# A minibinder against an imm11 family protein from Terrimonas ferruginea

Target, the imm11 family protein: MTIFKLGTDFKYTDLTFIEKEDVRRFAGYKGQPIEAGASWTEEVFGLSHDQLQKGKVNDFDARCYAATLVVRQEFQEALEALLPGQVQCLPISIQEMTGKFIYVNVLNIVPAINLDGMDFKQSMEMLRGTDINFRLAAVKDQILFRDEKINNFYFCTDKFIDFAEANEIKGLKFDKAGEAR

Starting binder, 66 residues in three helices: MSKKAIEKLVLAKVIHFEEQLEYLNGGKPPTKQEVYDALADDVRDNYPEDIAERASAYAEENYLNA

Backbone model:
């Protein structure tokens, strides 16, 4: 069973953080529910000016950078139906773009990756490749998830790819991460 | 927190910042120093002092200076 890492389609313009502090803030989210309330700031992203000047397009629906998944708000209900109780959606905006977006915090943390018997260097090399060893029993029924050891990425199965294709969601990329056994 | 848990924390943070900082550098891979500095700042701000010091020391020895 193939497991994929969720990423961004480089055909489209990349997001930038408006405030440098938000890079670290978003890097700190680990899949626990965010206490957003009235203090949540929606104005997080802009578009890369250099990429726009080079002619990259910005008619994307979604972008994913590690565990930072941004999707047009119109897909929120479908995502929540696909992943009941497994996602937290928070409103965000992208400067220079019309329409509403959400930040998708995946709350589903799975003991997916097997690092047993590996040292630090071996683990880094495996995680950078396309041959990550996944535990089949942990992932066989999963759709979109974080790993409990490597929780700063979103992994997915064919079920999420099928969902994205059925909804014609533009801007995501699915790279082979490894195999479950 | 065990020594293994520190190793796994450092591993996760290194991989995360390597990917995220590449994005911020317009697709250029970051240097090990840039990744280490981001990791050290992150653990200092988000973890108890003793865990942050152990993680930074581990990353310095096993990533930055490896």
């Amino acid at each position: 069973m193939t497991i994929f890492k969720l990423g961004t389609d480089f055909k489209y313009t990349d997001l930038t953080f408006i405030e440098k502090e938000d890079v670290r803030r978003f890097a700190g989210y680990k899949g626990q529910p965010i206490e957003a309330g009235a203090s949540w700031t929606e104005e997080v992203f802009g578009l890369s000016h250099d990429q726009l000047q080079k002619g990259k397009v910005n008619d994307f629906d979604a972008r994913c950078y590690a565990a930072t998944l941004v999707v047009r708000q119109e897909f929120q209900e479908a995502l929540e139906a696909l992943l009941p109780g497994q996602v937290q959606c928070l409103p965000i905006s992208i400067q220079e773009m019309t329409g509403k977006f959400i930040y998708v915090n995946v709350l589903n943390i799975v003991p997916a990756i097997n690092l047993d018997g590996m040292d630090f260097k071996q683990s880094m090399e495996m995680l950078r490749g396309t041959d990550i060893n996944f535990r089949l029993a942990a992932v066989k029924d999963q759709i979109l998830f974080r790993d409990e050891k490597i929780n700063n990425f979103y992994f997915c199965t064919d079920k999420f790819i099928d969902f994205a294709e059925a909804n014609e969601i533009k801007g995501l990329k699915f790279d082979k991460a490894g195999e479950a056994r | 927190m065990s020594k293994k848990a520190i190793e796994k924390l450092v591993l996760a943070k290194v991989i995360h910042f390597e990917e995220q900082l590449e994005y911020l550098n317009g697709g250029k891979p970051p240097t090990k120093q840039e990744v280490y500095d981001a990791l050290a700042d992150d653990v200092r701000d988000n973890y108890p002092e003793d865990i942050a010091e152990r993680a930074s020391a581990y990353a310095e020895e096993n990533y930055l200076n490896a």

On one side of the site, a target helix presented Phe120, Ser123, Met124 and Leu127 as a largely hydrophobic patch, with Arg128 at its edge. A target loop carrying Lys149, Ile150, Asn152 and Phe153 lay alongside, and another stretch supplied Val23, Ala27 and the basic Arg24 and Lys30. The binder laid its first helix across this surface, with further contacts from the other two.

All structures and effects on binding described here came from computation, and none was measured. Each mutant was made from the best design up to that point, called the parent, and compared with it.

## The hydrophobic patch and its borders

In the L11M/V14I mutant, binding was predicted to be weaker than in the parent. On the parent's first helix, Leu11 nestled among target Phe120, Ser123, Met124, Leu127 and Ile150, while Val14 only grazed Met124. The mutant could not be placed reliably on the target, and this pair alone did not show which substitution was responsible.

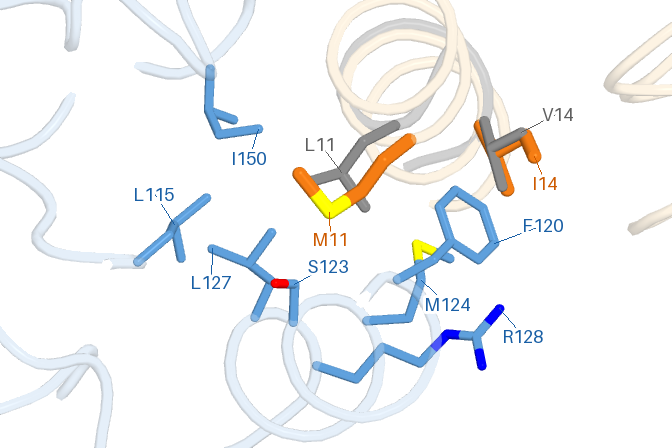
L11M/V14I near target Phe120, Met124 and Leu127, with old side chains in gray, new ones in orange and target residues in blue. Dashes in these pictures mark polar contacts in a single prediction; only those that persist from model to model count as bonds in the text.

E19D/K32P was modelled as probably a better binder and became the parent. Binder residue 19, on the first helix, lay against target Phe153 as either glutamate or the shorter aspartate, and residue 32, in the second helix, made no lasting target contact in either form. Elsewhere, binder Asn62 came to rest on target Phe120. The gain could not be assigned to either substitution.

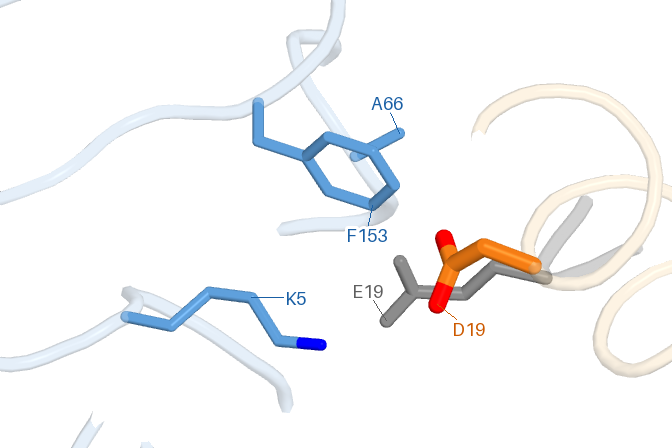
E19D with target Lys5, Ala66 and Phe153.

For binding to the target, L11Y/Q20M was predicted to be very harmful. Binder Leu11 had occupied the hydrophobic patch, whereas Gln20 had only brushed target Val23 and Ala27. No dependable complex emerged. A bulky, polar-tipped tyrosine may have fitted poorly in the leucine's place, although a contribution from Q20M was not excluded.

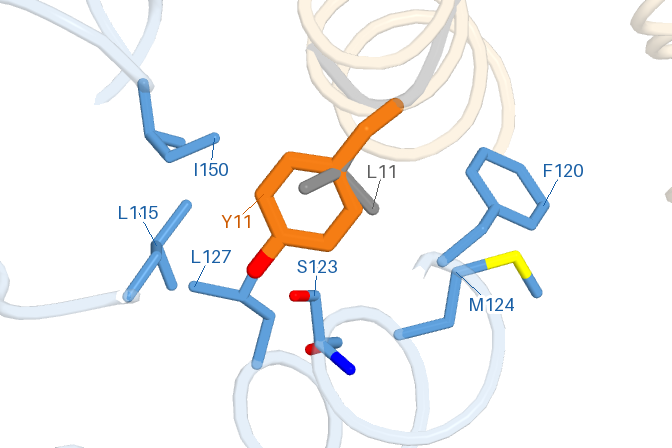
L11Y, with the mutant laid onto the parent's pose, near target Phe120, Met124 and Leu127.

In terms of computed binding, E18M made the binder inferior to the parent. Binder Glu18 had formed a salt bridge with target Arg128, which an uncharged methionine cannot do. The mutant's position on the target was uncertain, but loss of that charge pair was a plausible cause.

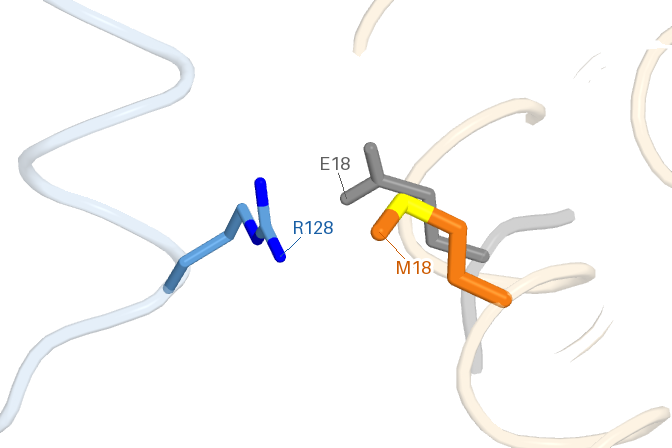
E18M beside target Arg128.

With H16Q, the hold on the target was expected to be weaker than the parent's. Binder His16 touched target Ala27 and Asn152 and hydrogen-bonded to the latter. Glutamine kept both interactions with Asn152 but lost Ala27, suggesting that the hydrogen bond could not make up for the surface a ring covers.

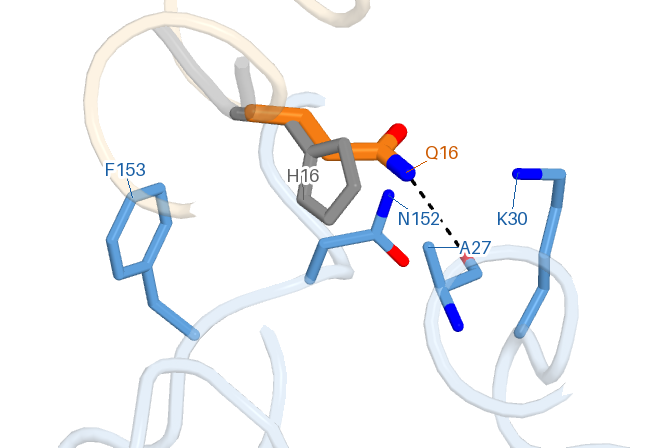
H16Q with target Ala27, Asn152 and Phe153.

L11M alone came out as probably a worse binder in the predictions. Binder Leu11's fit against target Phe120, Ser123, Met124 and Leu127 gave way to a complex with no trustworthy arrangement, so this substitution was damaging even without V14I. Methionine is also hydrophobic, but its longer, more flexible chain presumably matched the patch less well.

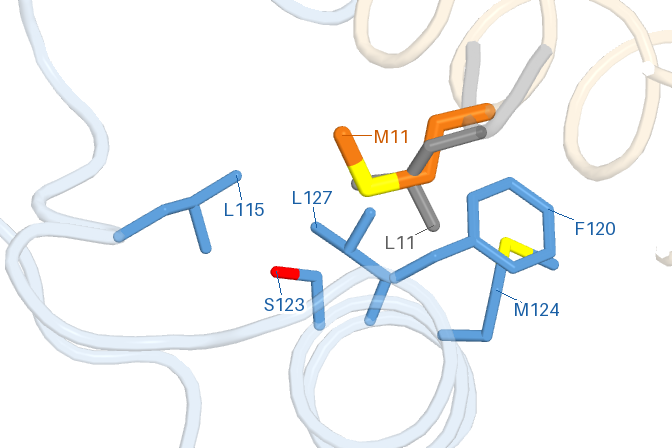
L11M among target Phe120, Ser123, Met124 and Leu127.

## The flanks: target Arg24, Phe120 and the Lys149 loop

For predicted binding, Q20E was beneficial, and it was carried forward. Where binder Gln20 had skimmed target Val23 and Ala27, Glu20 settled against Val23 and formed a salt bridge with Arg24. Binder Asp45 lost its own bridge to that arginine, while binder Ile15 and Tyr63 gained contact with target Ile150 and Phe120, respectively. An acid suits this basic flank, but since one bridge replaced another, the added packing may also have mattered.

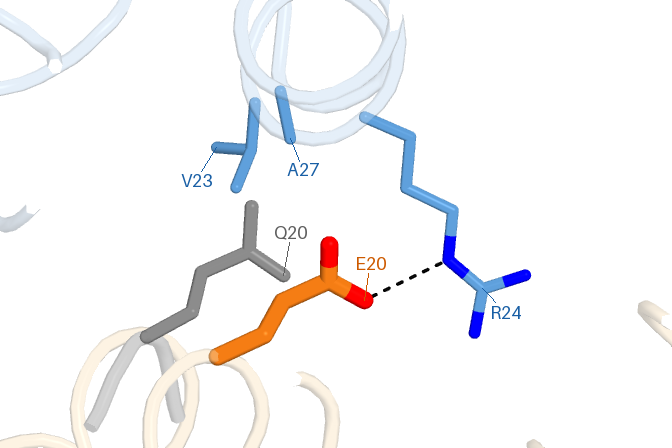
Q20E with target Val23, Arg24 and Ala27.

In terms of modelled binding, D41E/Y58F made the binder superior to the parent, and both substitutions were kept. Binder residue 41, on the second helix, had no persistent target contact before or after. Residue 58, on the third, leaned on target Phe120 with or without its hydroxyl. These unchanged contacts did not explain the gain or separate the two substitutions.

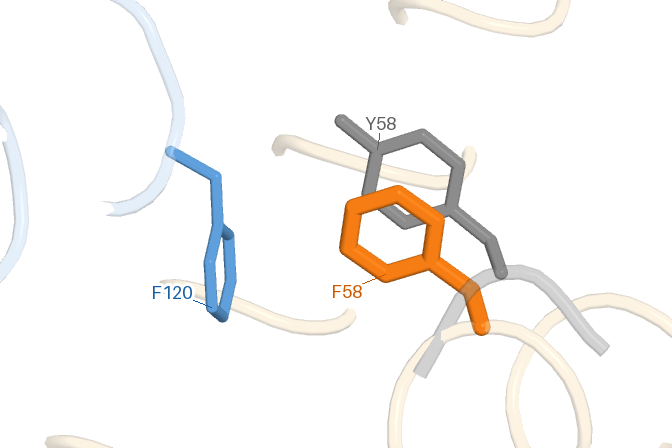
Y58F beside target Phe120.

In the K13F/F58K mutant, the computed association was far weaker than in the parent. Replacing binder Lys13 removed a positive charge close to target Lys30, but replacing binder Phe58 put a charge where a ring had met target Phe120. Loss of that aromatic contact seemed the likelier cause, though neither substitution was tried alone and the mutant had no reliable placement.

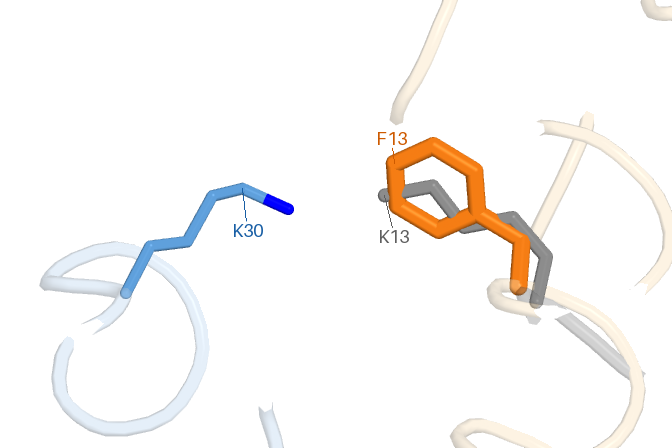
K13F beside target Lys30.

A5E/H16Y was probably a better binder, according to the modelling, and became the parent. Binder residue 5 stayed off the interface. Binder His16 touched only target Asn152 in this parent, whereas Tyr16 reached Ala27 as well. Target Arg24 also gained a contact with binder Phe17 and recovered a salt bridge with binder Glu20, which had lapsed in the parent. A benefit from a ring spanning Ala27 and Asn152 would agree with the H16Q result, but H16Y was not isolated.

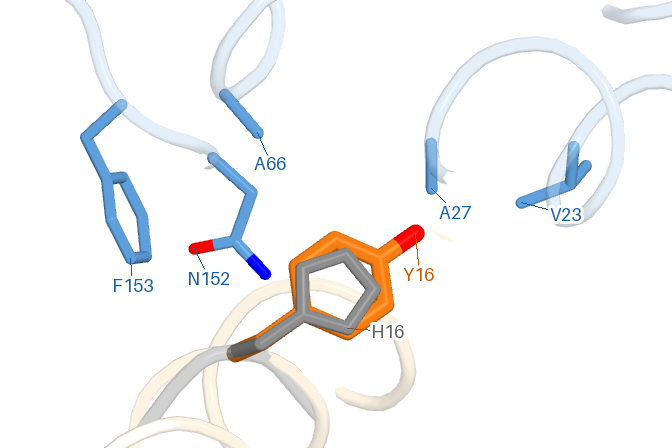
H16Y with target Ala27, Ala66 and Asn152.

For binding to the target, K8I was computed to be beneficial, and it was retained. Binder Lys8 had no stable partner, but Ile8 rested against target Lys149. Binder Lys4 gained a hydrogen bond to the backbone of target Met118, and binder Leu11 met target Ile150. Farther along the helix, binder Phe17 and Glu20 let go of target Arg24, and Glu20 drew back from target Val23. A nonpolar side chain can lie along a lysine's hydrocarbon stem without charge repulsion, which may have helped outweigh those losses.

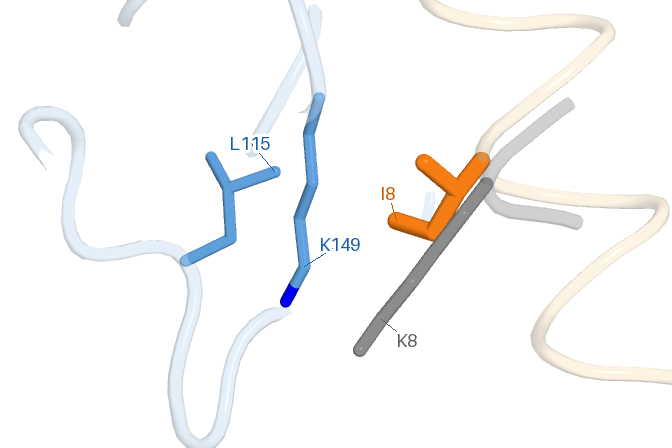
K8I with target Leu115 and Lys149.

## The binder's first helix, facing target Phe120 to Arg128

In terms of predicted binding, V10F/E20L made the binder far inferior to the parent. Binder residue 10 still met target Phe120, and residue 20 still only grazed target Val23. However, binder Asn62 and Tyr63 lost Phe120, and binder Leu11 lost target Ile150. New contacts from binder Tyr16 to target Phe153 and from binder Tyr47 to target Lys30 apparently did not compensate.

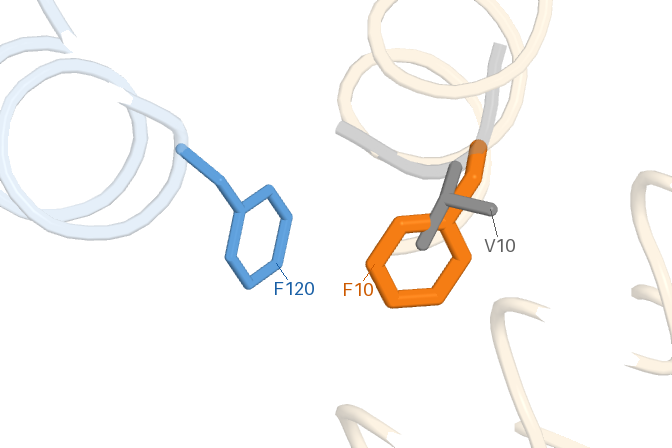
V10F, from the V10F/E20L mutant, beside target Phe120.

With V10F alone, binding was again predicted to be much weaker than in the parent, so a large loss did not require E20L. Binder Phe10 stayed on target Phe120, but the binder shifted. Its Lys4 and Tyr23 lost hydrogen bonds to the target backbone at Met118 and Leu15, respectively, and its Leu11 again left target Ile150. The ring was probably too large for the space that valine filled.

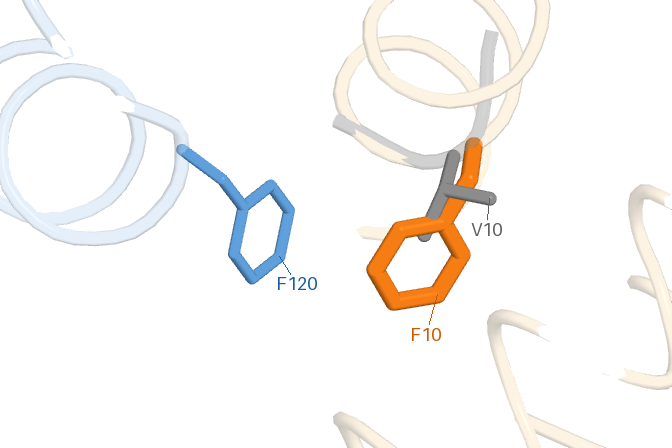
V10F as a single substitution, beside target Phe120.

L11Q was modelled as probably a far worse binder. Binder Gln11 kept target Phe120 and Met124 but gave up the leucine's contacts with Ser123, Leu127 and Ile150. Binder Val14 moved against target Met124, while binder Tyr63 lost both Phe120 and Met124. Burying a polar amide in this greasy patch likely cost hydration and returned little.

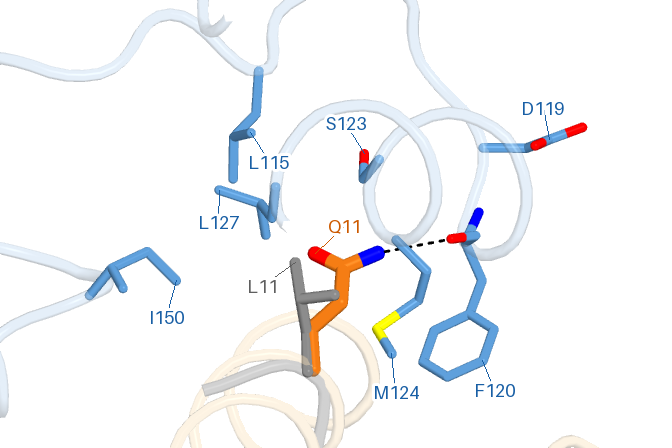
L11Q among target Phe120, Ser123, Met124, Leu127 and Ile150.

For binding, L11I was expected to be harmful. Binder Ile11 retained target Phe120, Met124 and Leu127 but not Ser123 or Ile150, and the binder sat differently on the target. Isoleucine differs from leucine only in where it branches, so this position appeared to select for shape as well as hydrophobicity.

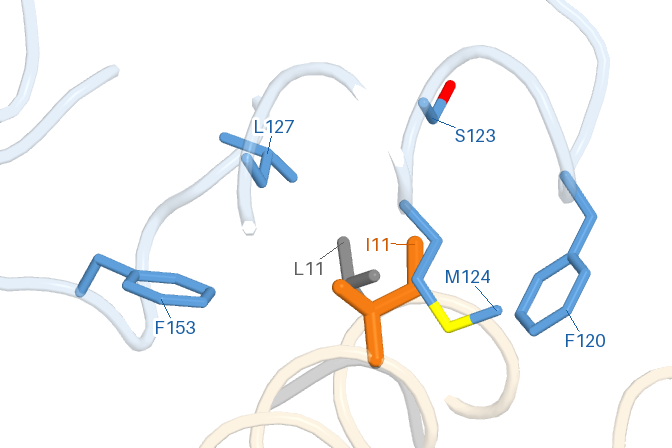
L11I, with the parent laid onto the new pose, near target Phe120, Met124 and Leu127.

In terms of computed binding, E7K/I15D left the binder inferior to the parent. Binder residue 7 remained against target Phe120, but its hydrogen bond moved from the backbone of Phe120 to that of Met118. Binder Ile15 had covered target Met124, Leu127 and Phe153, whereas Asp15 reached only Leu127. Binder Lys4 lost its bond to Met118, although binder Leu11 and Phe17 picked up target Leu115 and Arg24. A charge on the hydrophobic surface was a plausible cause, but the two substitutions were not separated.

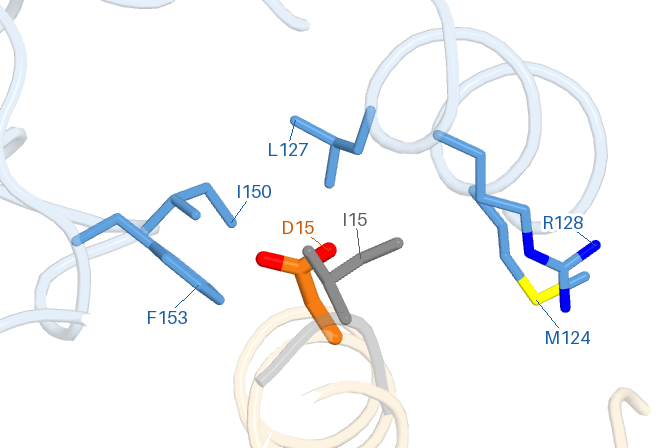
I15D with target Met124, Leu127 and Phe153.

In the I15V/E18S mutant, the predicted hold on the target was far weaker than in the parent. The smaller binder Val15 kept target Leu127 and Phe153 but lost Met124, and binder Ser18 scarcely reached target Arg128, where glutamate had made a salt bridge. Both losses may have contributed, and the second echoed E18M.

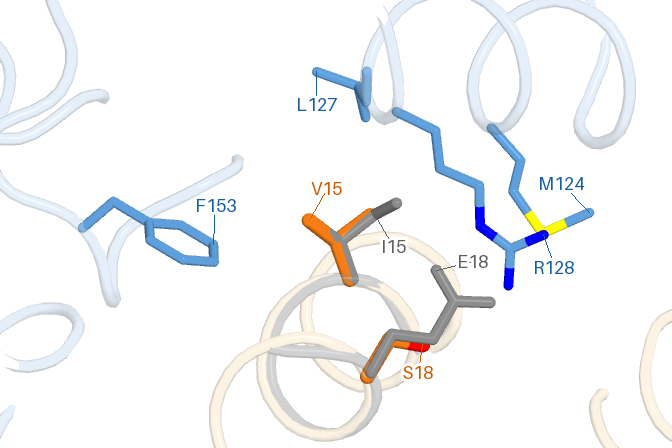
I15V/E18S with target Met124, Leu127, Arg128 and Phe153.

## The whole interface

The best design was the parent established by K8I, carrying A5E/K8I/H16Y/E19D/Q20E/K32P/D41E/Y58F. It was predicted to bind far better than the starting design, and its interface was modelled with confidence.

Its sequence: MSKKEIEILVLAKVIYFEDELEYLNGGKPPTPQEVYDALAEDVRDNYPEDIAERASAFAEENYLNA

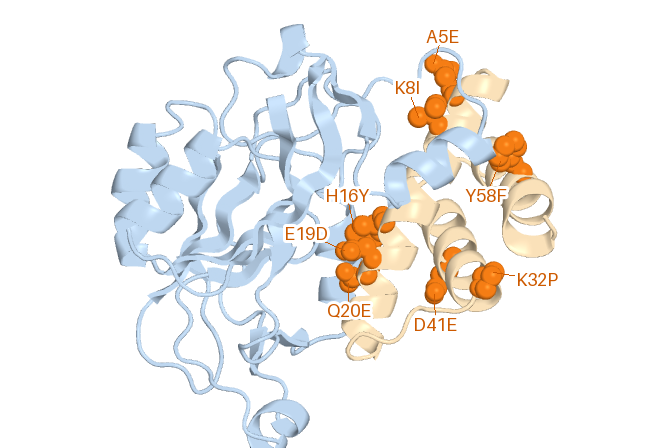
The final complex, with the target in pale blue, the binder in pale orange and side chains that differ from the start as orange spheres.

The predictions favored a closely fitted hydrophobic face on the binder's first helix: a small valine at 10 beside target Phe120, leucine at 11 in the patch around target Met124 and Leu127, and isoleucine at 15 reaching target Phe153. Every replacement of Leu11 fared worse, while the evidence for Ile15 came only from double mutants. Isoleucine was preferred to lysine at binder position 8, next to target Lys149. The best design also had aromatic rings at binder position 16, over target Ala27, Ala66 and Asn152, and at 58 and 63, around target Phe120.

Around that core, the predictions favored acids facing the target's arginines. Binder Glu18 paired with Arg128, and binder Glu41 and Asp45 both paired with Arg24 in the final model. Glutamate at binder position 20 helped when introduced, although its salt bridge did not persist. Binder Lys4, Glu7 and Tyr23 added hydrogen bonds to the target backbone.

On the binder, the predictions argued against a large ring at 10, a polar or differently shaped side chain at 11, glutamine at 16 and loss of the acid at 18. With less certainty, they also argued against a charge at the hydrophobic positions 15 and 58.